Q: What surface of the target does the binder cover?

A: The target is a response regulator from Hyphomicrobiales. The 94-residue minibinder lays its third and fourth helices across a largely hydrophobic patch of helix, strand and loop, which also holds some acidic residues. All structures and binding changes here are computational predictions, not observations.

Q: The target sequence is: MPPVTVLVVEDEPLLRMAAIDMVESAGFTAVEAADATQAVEILQSRMDICIVFTDIDMPRGIDGLRLAALIRDRWPPIHVIIT

The starting binder is: QSLVLNDEEYEFYIEKMEEFIEALKEEDEEALEELLEEVEEEAEEIFKDNPLAAKLFYLFMKFFILKYKATKNVEAIVAAFENTAEMLKKQNEQ

Mutations are always in the binder. Phe64Asp/Ala80Tyr: keep or toss, binding-wise?

A: Toss; predicted binding worsens greatly. In the parent sequence, meaning the best design so far, Phe64 on helix 3 touches target Thr83, while Ala80 on helix 4 sits against target Ile56, Ile82 and Thr83. The candidate has no reliable bound structure. Tyrosine may be too bulky for alanine's place, though the two mutations cannot be judged separately.

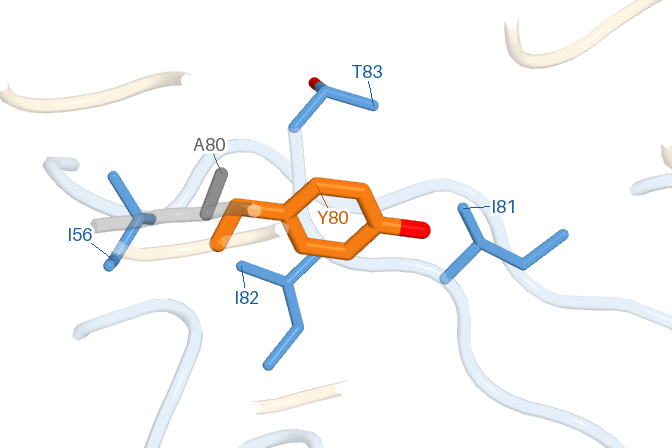
Ala80Tyr beside target Ile56, Ile82 and Thr83, with the old side chain gray, the new one orange and target residues blue. Throughout, dashed lines are the polar contacts of just the one model drawn; the discussion ignores those that don't recur across predictions.

Q: Choose one label for Lys67His/Asn83Ile: beneficial, detrimental, or neutral.

A: Neutral, by prediction, so the parent sequence stays. Lys67 on helix 3 forms salt bridges with target Glu10 and Asp55 and touches Leu15. Histidine has only a hydrogen bond to Glu10. On helix 4, Ile83 meets target Leu65 and Ile82 just as asparagine does. New contacts elsewhere, including hydrogen bonds to target His79, may offset the lost salt bridges.

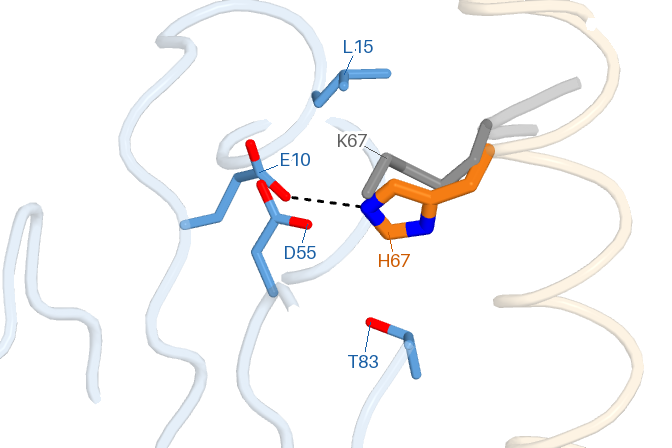
Lys67His near target Glu10, Leu15 and Asp55.

Q: True or false: Leu3Val/Phe64Glu/Ala76Met/Met87Arg makes this a weaker binder.

A: False; its computed binding barely shifts, and nothing is adopted. Val3, in a loop, adds a backbone hydrogen bond to target His79, Glu64 still touches target Thr83, and Met76 on helix 4 reaches target Ile56 and Asp57. However, Arg87 loses methionine's contact with target Val80 and puts a positive charge beside target Arg72. Gains and costs plausibly cancel.

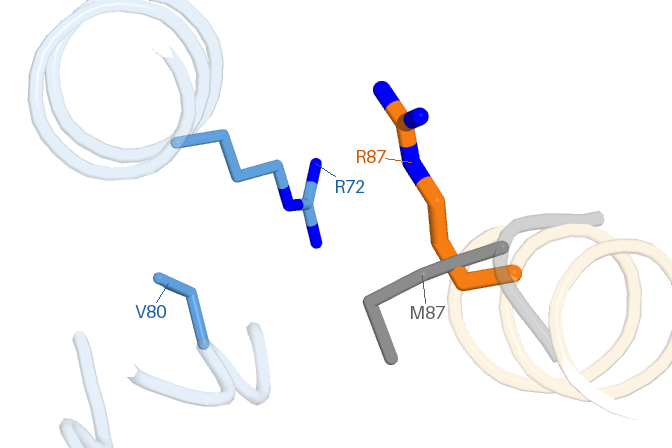
Met87Arg with target Arg72 and Val80.

Q: Does Leu3Ile/Phe60Leu/Leu66His/Lys67Val reduce binding to the target?

A: Yes, it sharply reduces predicted binding, and no dependable complex emerges. In the parent sequence, Leu3 touches target His79, Phe60 covers target Phe53, Ile81 and Thr83, and Leu66 lies along target Leu15, Ala18 and Met22. Valine cannot make Lys67's salt bridges, and histidine may suit Leu66's greasy surroundings poorly, but no single cause is isolated.

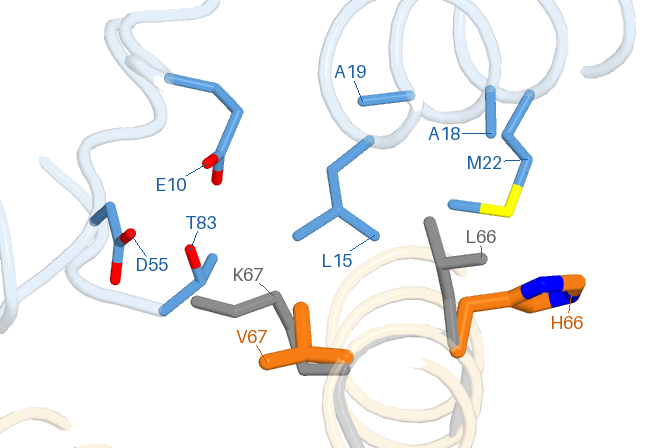
Leu66His and Lys67Val laid onto the parent sequence's pose, near target Glu10, Leu15, Met22 and Asp55.

Q: State how Leu59Tyr/Ala70Ser alters the interaction with the target.

A: The modelled interaction is greatly diminished, leaving the binder's placement uncertain. Leu59 on helix 3 nestles among target Met22, Val23, Phe28 and Phe53, and Ala70 touches target Leu15. A large ring tipped with a hydroxyl may fit badly in the hydrophobic hollow around Leu59, although the serine could contribute.

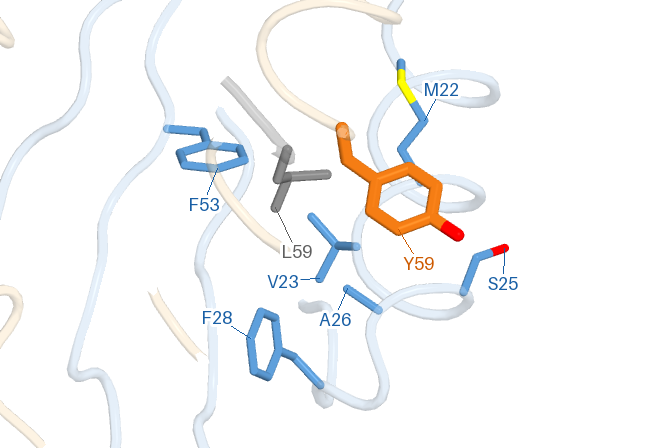
Leu59Tyr among target Met22, Val23, Phe28 and Phe53.

Q: Would Phe63Tyr/Ala70His be a stronger or a weaker candidate for binding?

A: Neither; it is predicted to be about equivalent and is not retained. Tyr63 on helix 3 gives up phenylalanine's contacts with target Val23 and Phe53, but touches Leu15 and hydrogen-bonds to Glu10. His70 stays against target Leu15 and adds a hydrogen bond to Glu12. The polar gains seem to balance the lost packing.

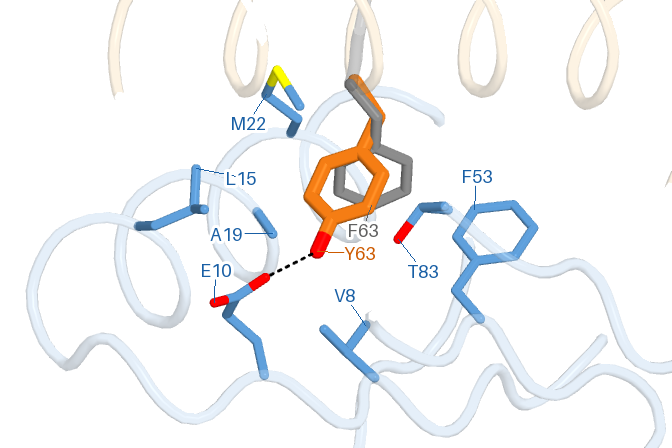
Phe63Tyr with target Glu10, Leu15, Met22 and Phe53.

Q: Leu56Phe/Ala80Val: keep or toss?

A: Toss; computed binding worsens, with no trustworthy pose to inspect. Leu56 on helix 3 fits against target Phe28, Ile51 and Phe53, and Ala80 already reaches target Ile56, Ile82 and Thr83 despite its small size. Both replacements are hydrophobic but larger, so crowding at either site is a reasonable guess.

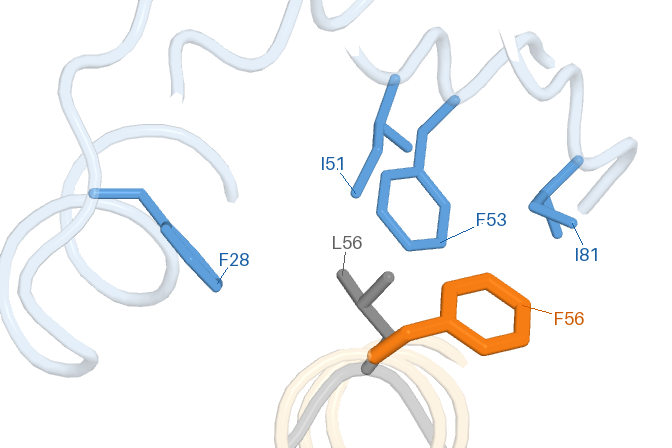
Leu56Phe beside target Phe28, Ile51 and Phe53.

Q: Is Leu56Val/Leu59Ser beneficial, detrimental, or neutral?

A: Detrimental in the prediction, and the bound arrangement is unclear. These two leucines share target Phe28 and Phe53. Shortening both, and making one polar, probably leaves those aromatic rings poorly covered.

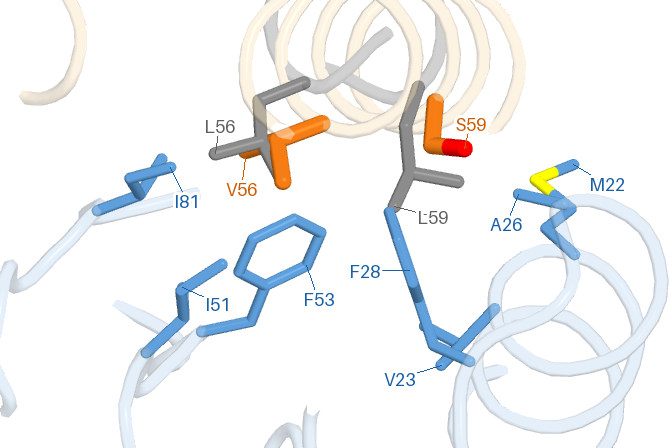
Leu56Val and Leu59Ser near target Val23, Phe28, Ile51 and Phe53.

Q: True or false: Phe60Met/Phe63Ile weakens binding.

A: False, it becomes a stronger binder by prediction, and both mutations enter the parent sequence. Met60 keeps target Phe53 and Ile81 but loses Thr83. Ile63 keeps target Phe53 and Thr83 but loses Ala19, Met22 and Val23. Meanwhile, binder Leu66 reaches target Ala19, Lys67 hydrogen-bonds to target Thr83, and Gln1 makes a backbone hydrogen bond to target His79. Removing two rigid rings may let helix 3 settle more comfortably.

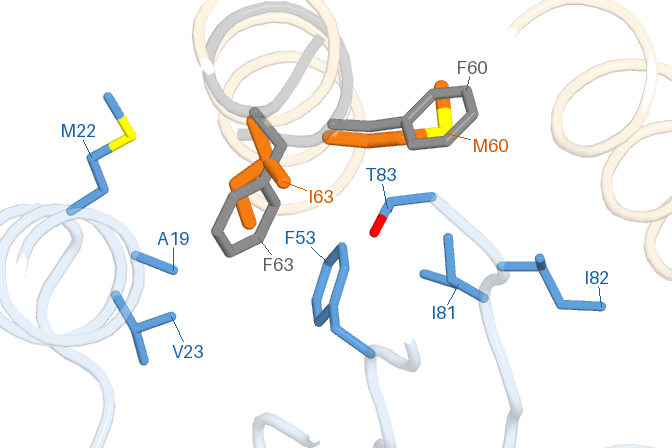
Phe60Met and Phe63Ile with target Ala19, Phe53, Ile81 and Thr83.

Q: Does Ala70His/Ala79Tyr reduce binding?

A: No, predicted binding holds, and the parent sequence is unchanged. His70 touches target Leu15 as alanine does. Tyr79 on helix 4 rests on target Ile56 and Leu65, where alanine only grazes Ile56. Losses elsewhere, including the hydrogen bond from binder Lys67 to target Thr83, may cancel that gain.

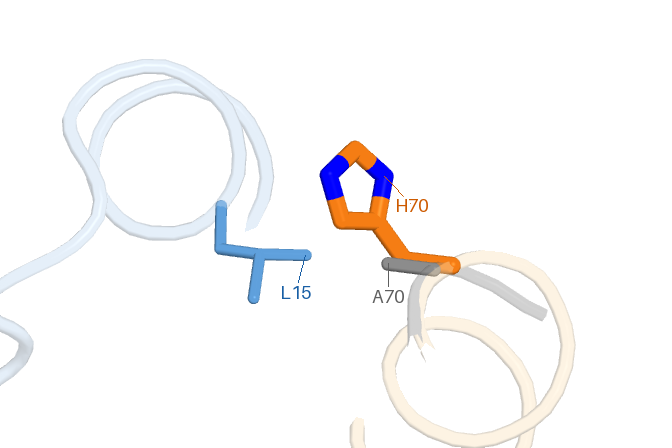
Ala70His next to target Leu15.

Q: How does Gln1Glu/Lys67Asp alter the interaction?

A: The computed interaction is severely diminished, with no convincing bound structure. Gln1 holds target His79 through its backbone, which glutamate could also do. Asp67, however, reverses the charge facing target Glu10 and Asp55, so repulsion there is the likelier explanation.

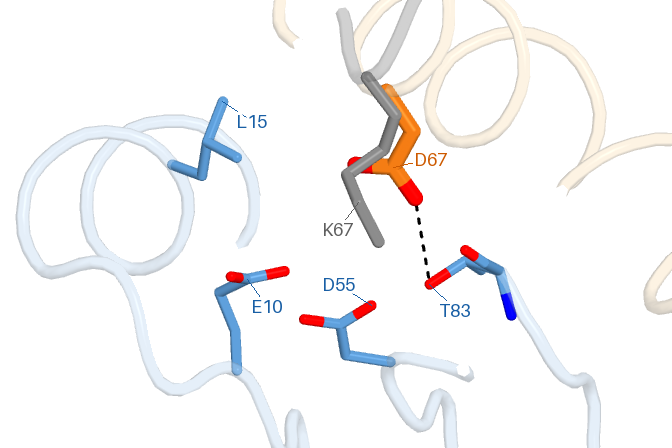
Lys67Asp near target Glu10, Asp55 and Thr83.

Q: Would Ala76Lys/Thr84Asp make a stronger or a weaker candidate?

A: Much stronger, the prediction suggests, and both mutations are carried forward. In the parent sequence these helix 4 positions scarcely reach the target. Lys76 now lies against target Ile56 and Asp57, bringing positive charge to an acidic loop. Asp84 contacts target Ile81 and Ile82 and hydrogen-bonds to the Ile82 backbone. Binder Gln1 loses its bond to target His79, but securing helix 4 at both sites appears to outweigh that.

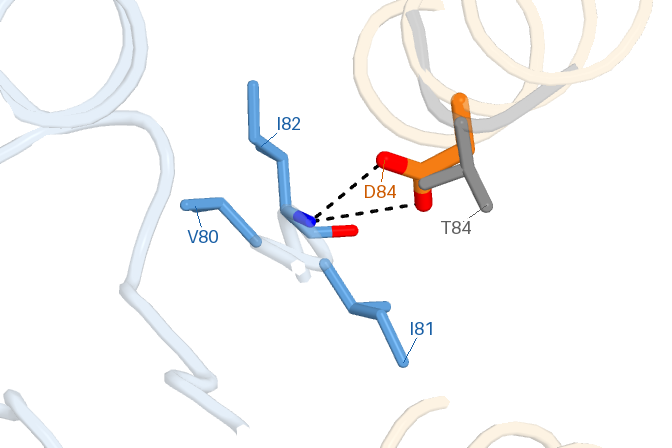
Thr84Asp alongside target Val80, Ile81 and Ile82.

Q: Leu3Tyr/Leu52Thr/Leu59Lys/Leu66Ala: keep or toss?

A: Toss; expected binding falls steeply, and the binder cannot be placed with confidence. Leu3 touches target His79, while Leu52, Leu59 and Leu66 form a hydrophobic stripe on helix 3, running from target Phe28 past Met22 to Leu15. Burying lysine in its middle is probably costly, and trimming both ends may add to the damage.

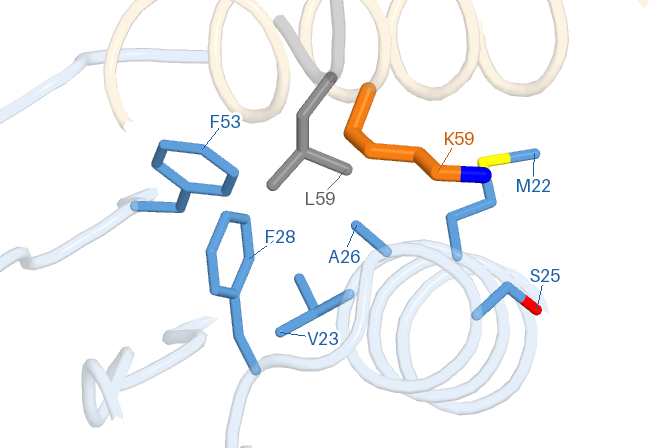
Leu59Lys among target Met22, Val23, Phe28 and Phe53.

Q: Which label fits Leu56Trp/Lys67Asn: beneficial, detrimental, or neutral?

A: Strongly detrimental, as modelled. Trp56 keeps target Ile51 and Phe53 but trades Phe28 for Ile81. Asn67 preserves hydrogen bonding to target Thr83 yet loses the salt bridges to Glu10 and Asp55. Either loss could matter, and new contacts with target Arg72 and His79 do not rescue the candidate.

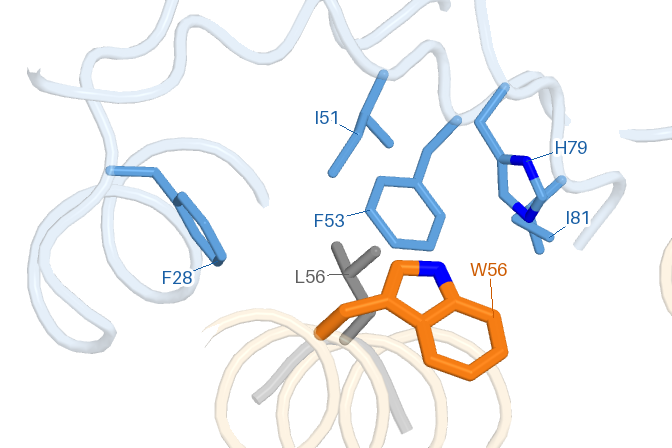
Leu56Trp with target Phe28, Ile51, Phe53 and Ile81.

Q: True or false: Lys55Ala/Leu59Val/Met60Leu/Lys62Gln makes a weaker binder.

A: False; predicted binding strengthens, and this becomes the parent sequence. Along helix 3, Ala55 still touches target Phe28, Leu60 keeps target Phe53 and Ile81, and Gln62 keeps target Met22. Val59 retains target Val23 and Phe53 while releasing Met22 and Phe28. Elsewhere, binder Leu52 gains target Val4, and Ile63 gains target Ala19. Smaller side chains and less charge beside hydrophobic residues may help, but the contacts do not fully explain the improvement.

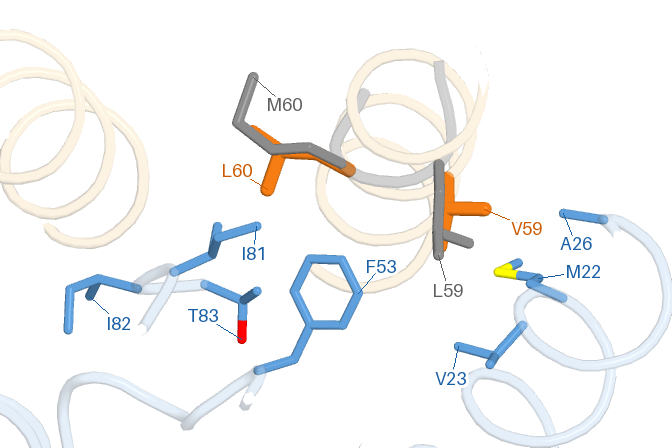
Leu59Val and Met60Leu near target Met22, Val23, Phe53 and Ile81.

Q: Does Leu56Met/Lys76Tyr reduce binding?

A: Yes, it greatly reduces computed binding. Met56 keeps target Phe53 and gains Ile81, but leaves Phe28 and Ile51. Lys76 has a salt bridge to target Asp57 in this parent sequence, which tyrosine replaces with a hydrogen bond while keeping the packing. The lost charge pair, the altered hydrophobic fit, or both could be responsible.

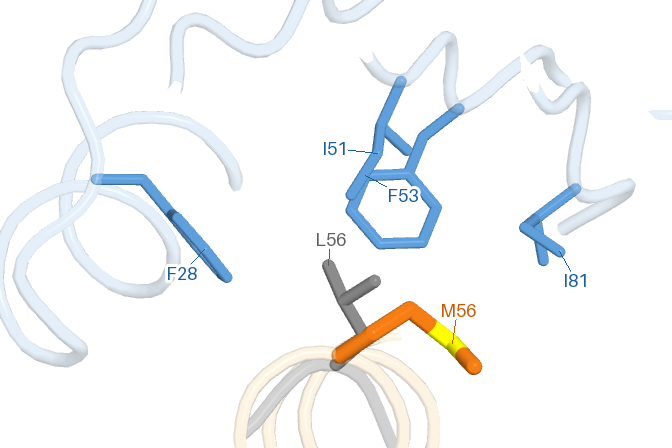
Leu56Met beside target Phe28, Ile51, Phe53 and Ile81.

Q: Which design is best overall?

A: The one carrying Lys55Ala/Leu59Val/Phe60Leu/Lys62Gln/Phe63Ile/Ala76Lys/Thr84Asp. It is predicted to bind far better than the start, with a confidently modelled interface.

Its sequence is: QSLVLNDEEYEFYIEKMEEFIEALKEEDEEALEELLEEVEEEAEEIFKDNPLAAALFYVLMQIFILKYKATKNVEKIVAAFENDAEMLKKQNEQ

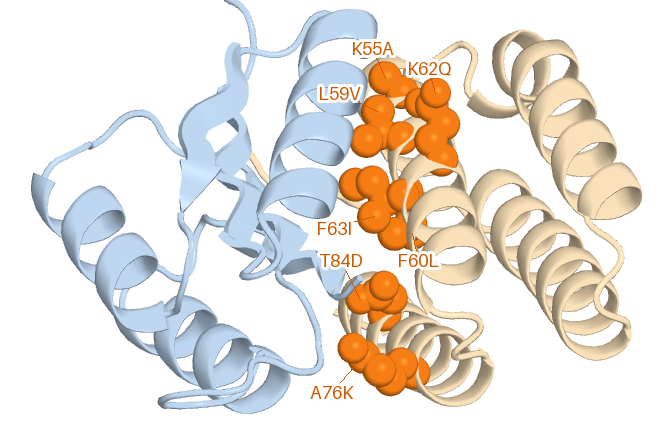
The whole final complex, with the target pale blue, the binder pale orange and side chains that differ from the start as orange spheres.

Q: What does this target want from a binder?

A: The predictions favor moderately sized aliphatic side chains along helix 3. Binder Leu56, Val59, Leu60 and Ile63 surround target Phe53, with Leu52 and Leu66 extending the stripe. They also favor positive charges facing the target's acids: binder Lys67 at Glu10 and Asp55, and binder Lys76 at Asp57. On helix 4, they favor a small Ala80 and a hydrogen-bond acceptor, Asp84, at the backbone of target Ile82.

They disfavor candidates that replace Leu56 or Leu66, put a polar or bulky residue at position 59, enlarge Ala80, or leave position 67 unable to engage target Glu10. Because the mutations come in groups, each preference for a single position remains an inference.